The starting design is an 80-residue helical minibinder that lies against a DUF1320 domain-containing protein from Sphingobacteriaceae, mainly through its third helix.

Target sequence: MDFITKQDFLTHMYEGSIDAISDNDDEILNDAIATAMAEASGYLSRFNTDIIFISEDKIKYANLRTYIKDMSKWHFINICNVNVDFEIAEKRYKAAIAELGKIQSGRTVPKGWPLAEEDFSGGVFSVTSRTKRGNYF

Starting sequence: GPEESRKEFEAFIKEVQRLLKEGDEEAIEKLQKLLEEYLKKNISEEIRKELLKMVGALILHNEHPELVKVLFDFFDEVMQ

The predicted pose of the binder on its target:
């Protein structure tokens, strides 16, 4: 199950609009969503995005979902080469990026978001699990 | 010809965007008249598809309910 899908953008007014923008090629919107999710992921390195992005809890991640949807809409018109000046769309994109930056820096602390697994190379642990915690950084 | 129809389309889109930026009640009335006049034109299928693409994007990104309604009504008319 995808974290953001075309269904998350659908209202009566938006379905026809999305289809017209992409010339009925749903992969265009999917590419925009994938771009936005990859971009957002770069701000979320302290969290476990593998868990977040498969969650069905739309309330817990409502703000993150909103940021990614706004970023997706911006990338969508850019991929489709809509040659129109979209000040509002750019403003919403920049606002979403700013909020992700606050989450990255810790100025905004999302409650209950799963943290990334710690990268650790220390300690003696059971050999069975093995232990290995990669040293990469 | 096709070159004149393209120039008319580009000028139309520019004026729509200008009026959307103004966004006051007078601009909304001017926008409605502009859209009504454009509906009377014979445009190629190619321009019609591009028109729907651009207006669809304006609808998708506009947060002003009255402007969205005006644009959607126009979009729906062009689809017919």
């Amino acid at each position: 199950m995808d974290f953001i899908t075309k269904q998350d953008f659908l209202t009566h007014m938006y379905e026809g609009s999305i289809d017209a923008i992409s010339d009925n090629d749903d992969e265009i919107l999917n590419d925009a969503i994938a771009t936005a999710m990859a971009e957002a992921s770069g701000y979320l390195s302290r969290f476990n995005t593998d868990i977040i992005f498969i969650s069905e809890d739309k309330i817990k991640y409502a703000n993150l979902r909103t940021y990614i949807k706004d970023m997706s809409k911006w990338h969508f018109i850019n991929i489709c080469n809509v040659n129109v000046d979209f000040e509002i769309a750019e403003k919403r994109y920049k606002a979403a990026i700013a909020e992700l930056g606050k989450i990255q820096s810790g100025r905004t602390v999302p409650k209950g978001w799963p943290l990334a697994e710690e990268d650790f190379s220390g300690g003696v642990f059971s050999v069975t699990s093995r232990t290995k915690r990669g040293n990469y950084f | 010809g096709p070159e004149e129809s393209r120039k008319e389309f580009e000028a139309f889109i520019k004026e729509v965007q200008r009026l959307l930026k103004e966004g006051d009640e007078e601009a909304i009335e001017k926008l409605q008249k502009l859209l009504e006049e454009y509906l009377k034109k014979n445009i190629s299928e190619e321009i019609r598809k591009e028109l729907l693409k651009m207006v669809g994007a304006l609808i998708l990104h506009n947060e002003h309910p009255e402007l969205v309604k005006v644009l959607f009504d126009f979009f729906d008319e062009v689809m017919q």

Binder helix 3 covers a largely hydrophobic target surface that includes Ile21, Phe76, Ile77, Val82 and Val84. Helix 1 reaches the target loop around Asp85, while helix 4 meets target Met13, Gly16 and Ala20. All structures and binding effects here come from computation, and none is an experimental observation. Each candidate is made from the incumbent, the best design so far.

Candidate 1 is H61I/F72N/D73E. Binder His61 hydrogen-bonds to the backbone of target Lys73 and touches Ile77, Phe86 and Ala89. Binder Phe72 rests on target Met13, and binder Asp73 has no steady partner. Claim: this variant binds better than the starting design. Agree or disagree?

Prediction: Agree, it binds far better and becomes the incumbent. Ile61 keeps target Ala89, Asn72 hydrogen-bonds to the backbone of target His12 and touches Tyr14, and Glu73 stays free. The new bond or a nonpolar residue at 61 may help, but their effects cannot be separated.

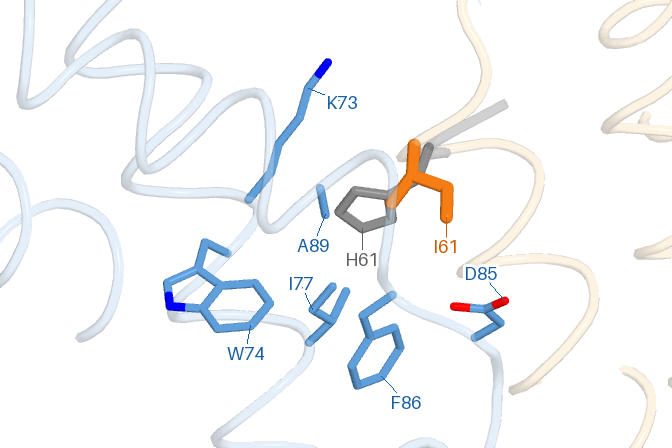
H61I near target Lys73, Ile77, Phe86 and Ala89, with the old side chain gray, the new one orange and target residues blue. Dashes in these pictures mark polar contacts in a single prediction; the discussion ignores those that don't recur across predictions.

Candidate 2 is K53T/L58I/N62F. Binder Lys53 spans target Ala20, Ile21, Cys80 and Val82, bonding to the Cys80 backbone. Binder Leu58 touches target Val84, while binder Asn62 is unengaged. Is this combination deleterious to binding?

Prediction: Yes, strongly deleterious. Thr53 bonds to the backbone of target Ala20 instead and loses Ile21. Ile58 retains target Val84, and Phe62 reaches target Ile88. Shorter, beta-branched threonine may cover this surface less well than lysine.

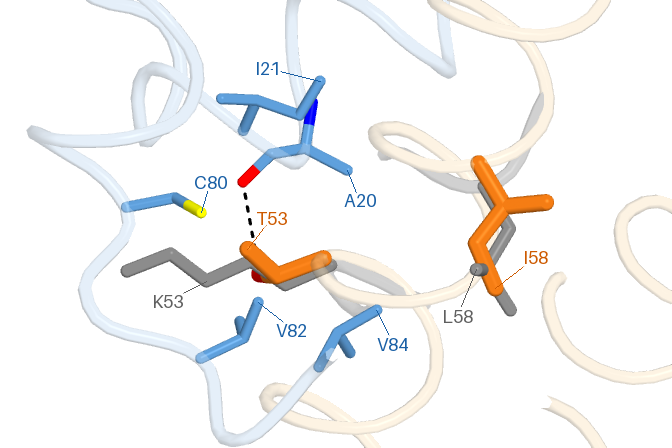
K53T and L58I with target Ala20, Ile21, Cys80, Val82 and Val84.

Candidate 3 is S5T/N62V/N72Q. Of these binder positions, only Asn72 steadily engages the target, at His12 and Tyr14. Relative to the incumbent, is this a tighter or a looser binder?

Prediction: Looser. Gln72 keeps target Tyr14 but loses the His12 backbone bond, and the other replacements add no contact. Glutamine's extra methylene may carry its amide out of position.

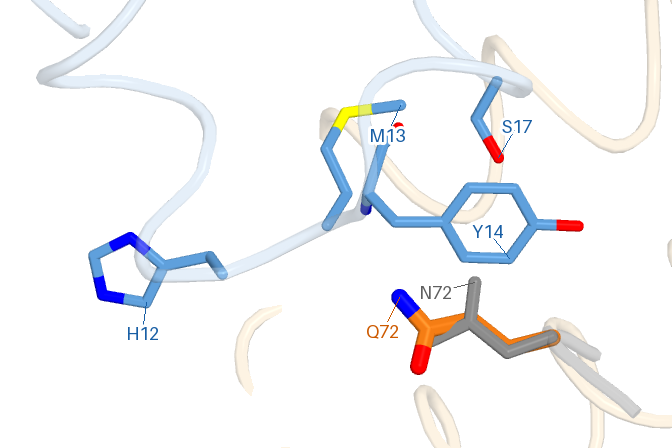
N72Q beside target His12, Met13, Tyr14 and Ser17.

Candidate 4 is L52M/F75I. Binder Leu52 grazes target Ala20, and binder Phe75 lies across target Gly16, Ser17 and Ala20. Which direction does affinity move?

Prediction: Sharply downward. Met52 remains marginal, Ile75 only brushes target Tyr14 and Ser17, and binder Lys49 loses its salt bridge to target Asp23. These small target residues probably offer a shallow surface that a flat ring covers better than a branched chain.

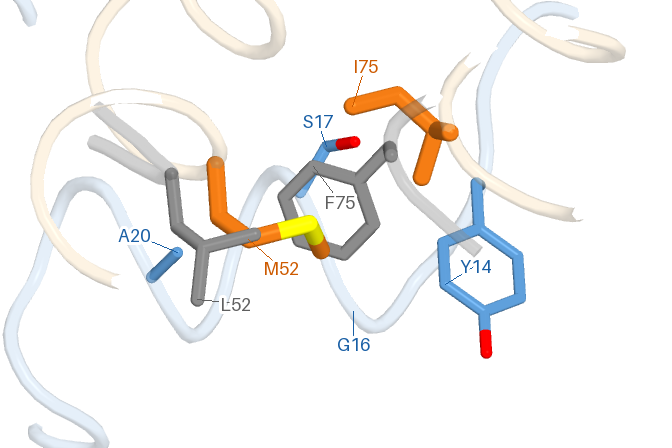
F75I and L52M with target Tyr14, Gly16, Ser17 and Ala20.

Candidate 5, L52I/F75M, replaces the same binder pair facing target Gly16, Ser17 and Ala20. Claim: it is a better binder than the incumbent. Agree or disagree?

Prediction: Disagree; it binds worse. Ile52 skims target Ala20, and Met75 hardly reaches target Ser17. Binder Met79 picks up target Gly16, but the salt bridge to target Asp23 and the bond to Cys80 disappear. A flexible chain also seems a poor substitute for the ring.

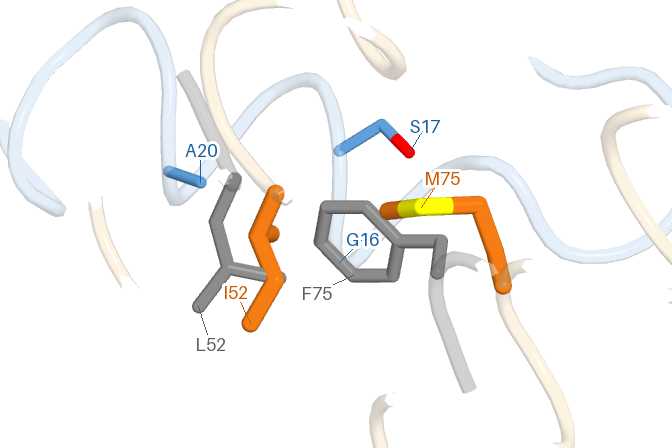
F75M and L52I near target Gly16, Ser17 and Ala20.

Candidate 6 is M54R/N62L. Binder Met54 leans on target Asn83 and Val84, and binder Asn62 has no lasting contact. Is the pair deleterious to binding?

Prediction: No; it is advantageous, and both replacements carry forward. Arg54 preserves the packing and adds a hydrogen bond to the backbone of target Asn83, while Leu62 just reaches target Ile88. Arginine's nonpolar stem and polar tip plausibly suit this loop, though neither replacement is tested alone.

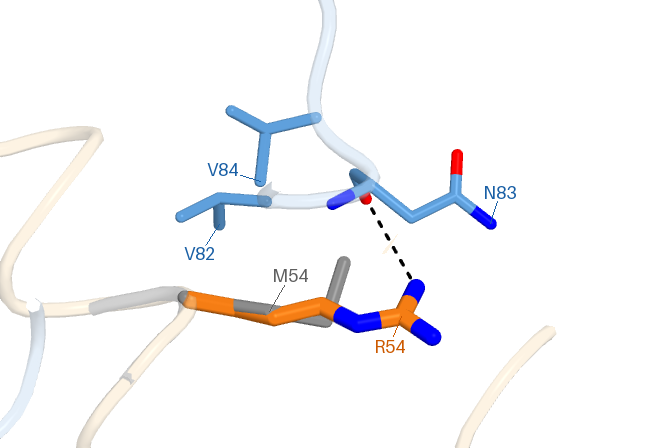
M54R beside target Val82, Asn83 and Val84.

Candidate 7 is L35M/E36D/L67M. Binder Leu35, Glu36 and Leu67 all lack steady target contacts. Is it a tighter or a looser binder than the incumbent?

Prediction: Looser. The new residues are equally unengaged, although binder Glu63 gains a salt bridge to target Lys73. The contacts do not explain the decline.

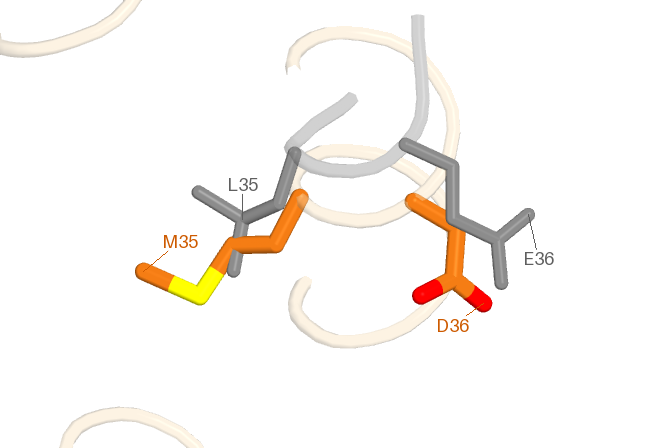
L35M and E36D, with no target residue close enough to draw.

Candidate 8 is V16L/L58F/N72E. Binder Val16 has no steady partner, while binder Leu58 and Asn72 touch target Val84 and Tyr14, respectively. Which way does affinity move?

Prediction: Steeply downward. Leu16 remains unengaged and Phe58 still meets target Val84, but Glu72 scarcely touches target Tyr14. Binder Gln17 and Lys53 lose target Val84 and Ile21, respectively. The bulkier ring may disturb neighboring packing, and glutamate may fit less well than compact, neutral asparagine.

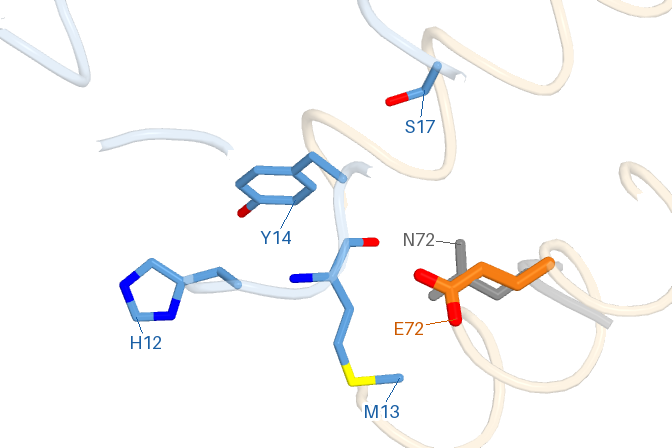
N72E with target His12, Met13, Tyr14 and Ser17.

Candidate 9 is L58Q/E63D. Binder Leu58 rests on target Val84. Binder Glu63 packs against and forms a salt bridge with target Arg92, near the like-charged Asp70. Claim: this variant binds better than the incumbent. Agree or disagree?

Prediction: Disagree; it binds far worse. Asp63 keeps the bridge without the packing, and Gln58 only grazes target Val84 and Asp85. Binder Gln17 and Arg54 both leave target Val84, and the former loses its bond to target Asp85. A polar residue at 58 may loosen this hydrophobic cluster despite gains elsewhere.

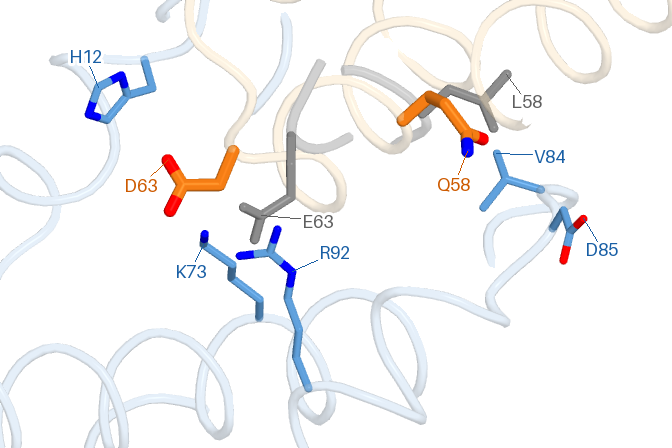
E63D and L58Q with target Lys73, Val84, Asp85 and Arg92.

Candidate 10 is K21L/K53R/D76S. Binder Lys21 pairs with target Asp85, binder Lys53 covers target Ala20, Ile21 and Val82, and binder Asp76 touches target Tyr14. Are these replacements deleterious to binding?

Prediction: No, they are about neutral, and the incumbent stays. Leu21 loses the salt bridge, Ser76 has only faint contact, and Arg53 trades packing for a bond to the backbone of target Cys80. That bond may offset the losses, or the lost contacts may matter little.

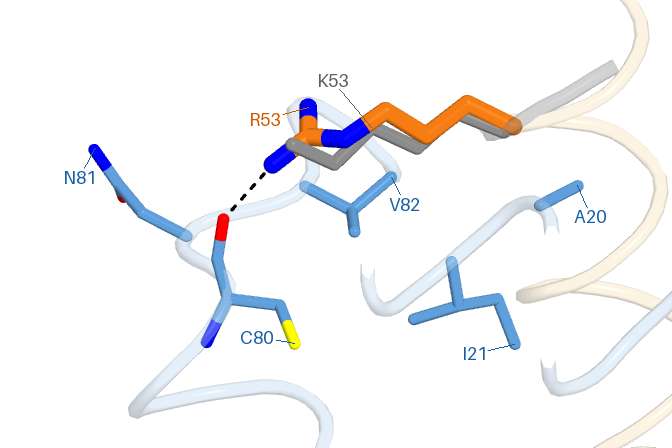
K53R near target Ala20, Ile21, Cys80 and Val82.

Candidate 11 is L52W/R54H/L58V. Binder Leu52 skims target Ala20, binder Arg54 holds target Asn83 and Val84, and binder Leu58 shares that valine. Relative to the incumbent, is binding tighter or looser?

Prediction: Much looser. No reliable bound arrangement emerges, so new contacts cannot be assigned. Tryptophan's bulk or shorter reach at 54 and 58 could be responsible.

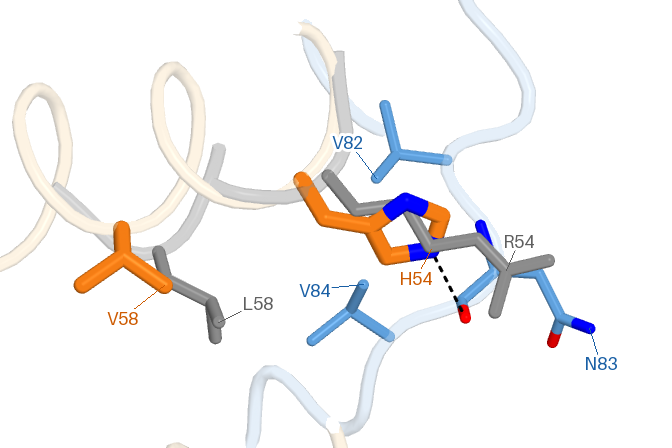
R54H and L58V with target Val82, Asn83 and Val84.

Candidate 12 is Q17D/I61W/F75L. Binder Gln17 touches target Val84 and bonds to the Asp85 backbone. Binder Ile61 meets target Ile77 and Ala89, and binder Phe75 covers target Gly16, Ser17 and Ala20. Which direction does affinity take?

Prediction: Far downward. Asp17 puts negative charge beside target Asp85, and Leu75 shifts to target Tyr14. Trp61 spreads widely, reaching target Trp74, Ile88 and Arg92, while neighboring binder residues lose packing on target Val82 and Ile21. Repulsion, crowding and the missing ring at 75 may all contribute.

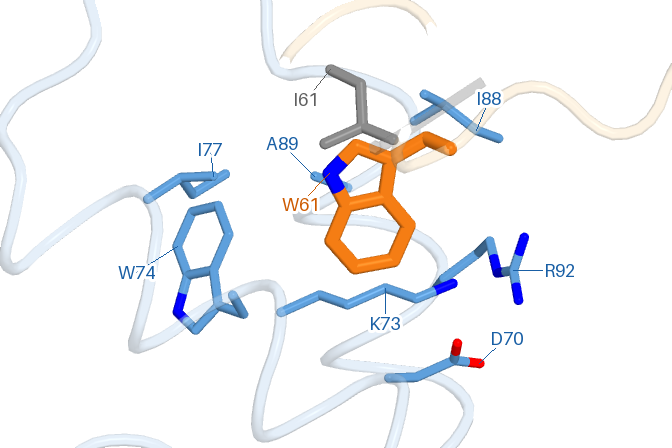
I61W among target Asp70, Lys73, Trp74, Ile77, Ile88, Ala89 and Arg92.

Candidate 13 is K21H/L52R/A57L. Binder Lys21 bridges to target Asp85, binder Leu52 brushes target Ala20, and binder Ala57 nestles against target Ile21 and Val82. Claim: this variant outbinds the incumbent. Agree or disagree?

Prediction: Disagree; it binds far worse, and its placement on the target is uncertain. Leucine may not fit the space alanine occupies, but there are no dependable contacts to confirm this.

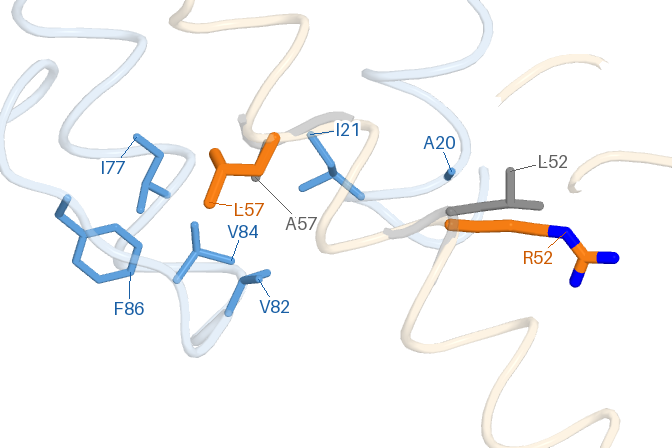
A57L and L52R with target Ala20, Ile21, Val82 and Phe86.

Candidate 14 is L58V/E63Q/F75Y. Binder Leu58, Glu63 and Phe75 engage target Val84, Arg92 and the Gly16 patch, respectively. Is the combination deleterious to binding?

Prediction: Yes, severely. Val58 retains target Val84, and Gln63 touches target Arg92 without a salt bridge. Tyr75 bonds to the backbone of target Gly16 and keeps Ser17 but leaves Ala20. The new bond apparently cannot repay the lost charge pairing and nonpolar cover.

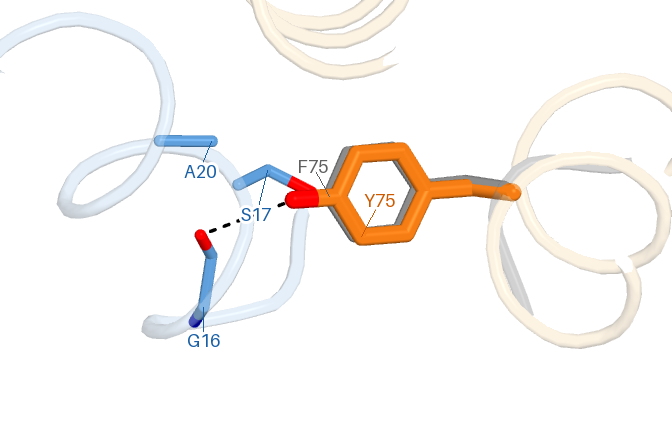
F75Y beside target Gly16, Ser17 and Ala20.

Candidate 15 is F9L/L62N/L67M. Binder Phe9 and Leu67 make no steady target contact, and binder Leu62 grazes target Ile88. Is this a tighter or a looser binder than the incumbent?

Prediction: Tighter, and it becomes the incumbent. The restored Asn62 also grazes target Ile88, while Leu9 and Met67 remain unengaged, so contacts do not explain the gain. L67M also appears in the weaker-predicted candidate 7, leaving its own role unclear.

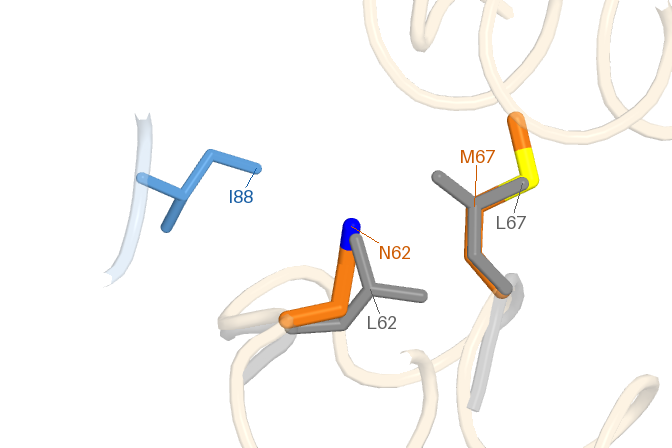
L62N and L67M with target Ile88.

Candidate 16 is K14E/R48K/M79A. Binder Lys14, Arg48 and Met79 have no lasting target partners. Which direction does affinity move?

Prediction: Essentially nowhere, and the incumbent stays. Binder Ala57 gains contact with target Val84, but the new residues form none that persists, which may explain their tolerance.

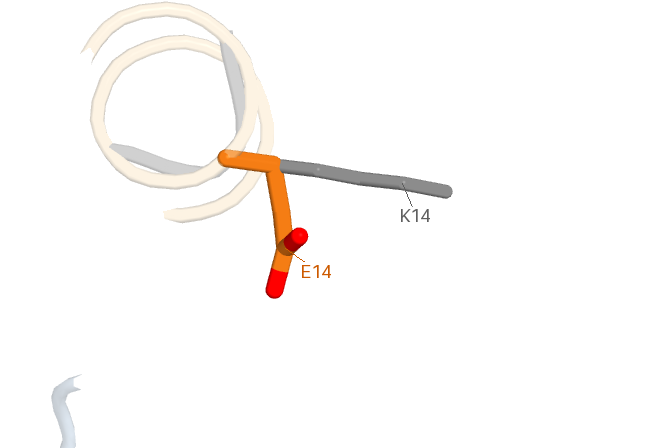
K14E, with no target residue near enough to draw.

The best design overall is candidate 15, predicted to bind far better than the start. It carries F9L/M54R/H61I/L67M/F72N/D73E.

Final sequence: GPEESRKELEAFIKEVQRLLKEGDEEAIEKLQKLLEEYLKKNISEEIRKELLKRVGALILINEHPEMVKVLNEFFDEVMQ

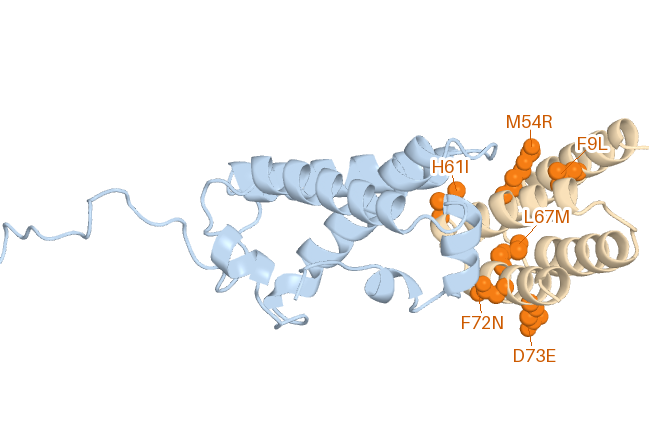
The final complex, with the target pale blue, the binder pale orange and side chains that differ from the start as orange spheres.

For this target, the predictions favor a nonpolar face on binder helix 3: small Ala57 against target Ile21 and Val82, Leu58 on target Val84, Ile59 and Leu60 on target Met13, and medium-sized Ile61 against target Ile77 and Ala89. On helix 4, they favor the Phe75 ring over target Gly16, Ser17 and Ala20, and compact Asn72 at the backbone of target His12. Long polar side chains at binder Gln17, Lys53 and Arg54 line the target stretch from Cys80 to Asp85. Binder Lys49 and Glu63 supply opposite charges for target Asp23 and Arg92, whereas the bridge from binder Lys21 appears more dispensable.

The predictions disfavor every candidate that replaces binder Leu58 or Phe75, as well as those with added bulk at 57 or 61, an acid at 17, a longer polar chain at 72, or a shortened or neutralized Glu63. Because these replacements all arrive with others, each single-position preference remains an inference.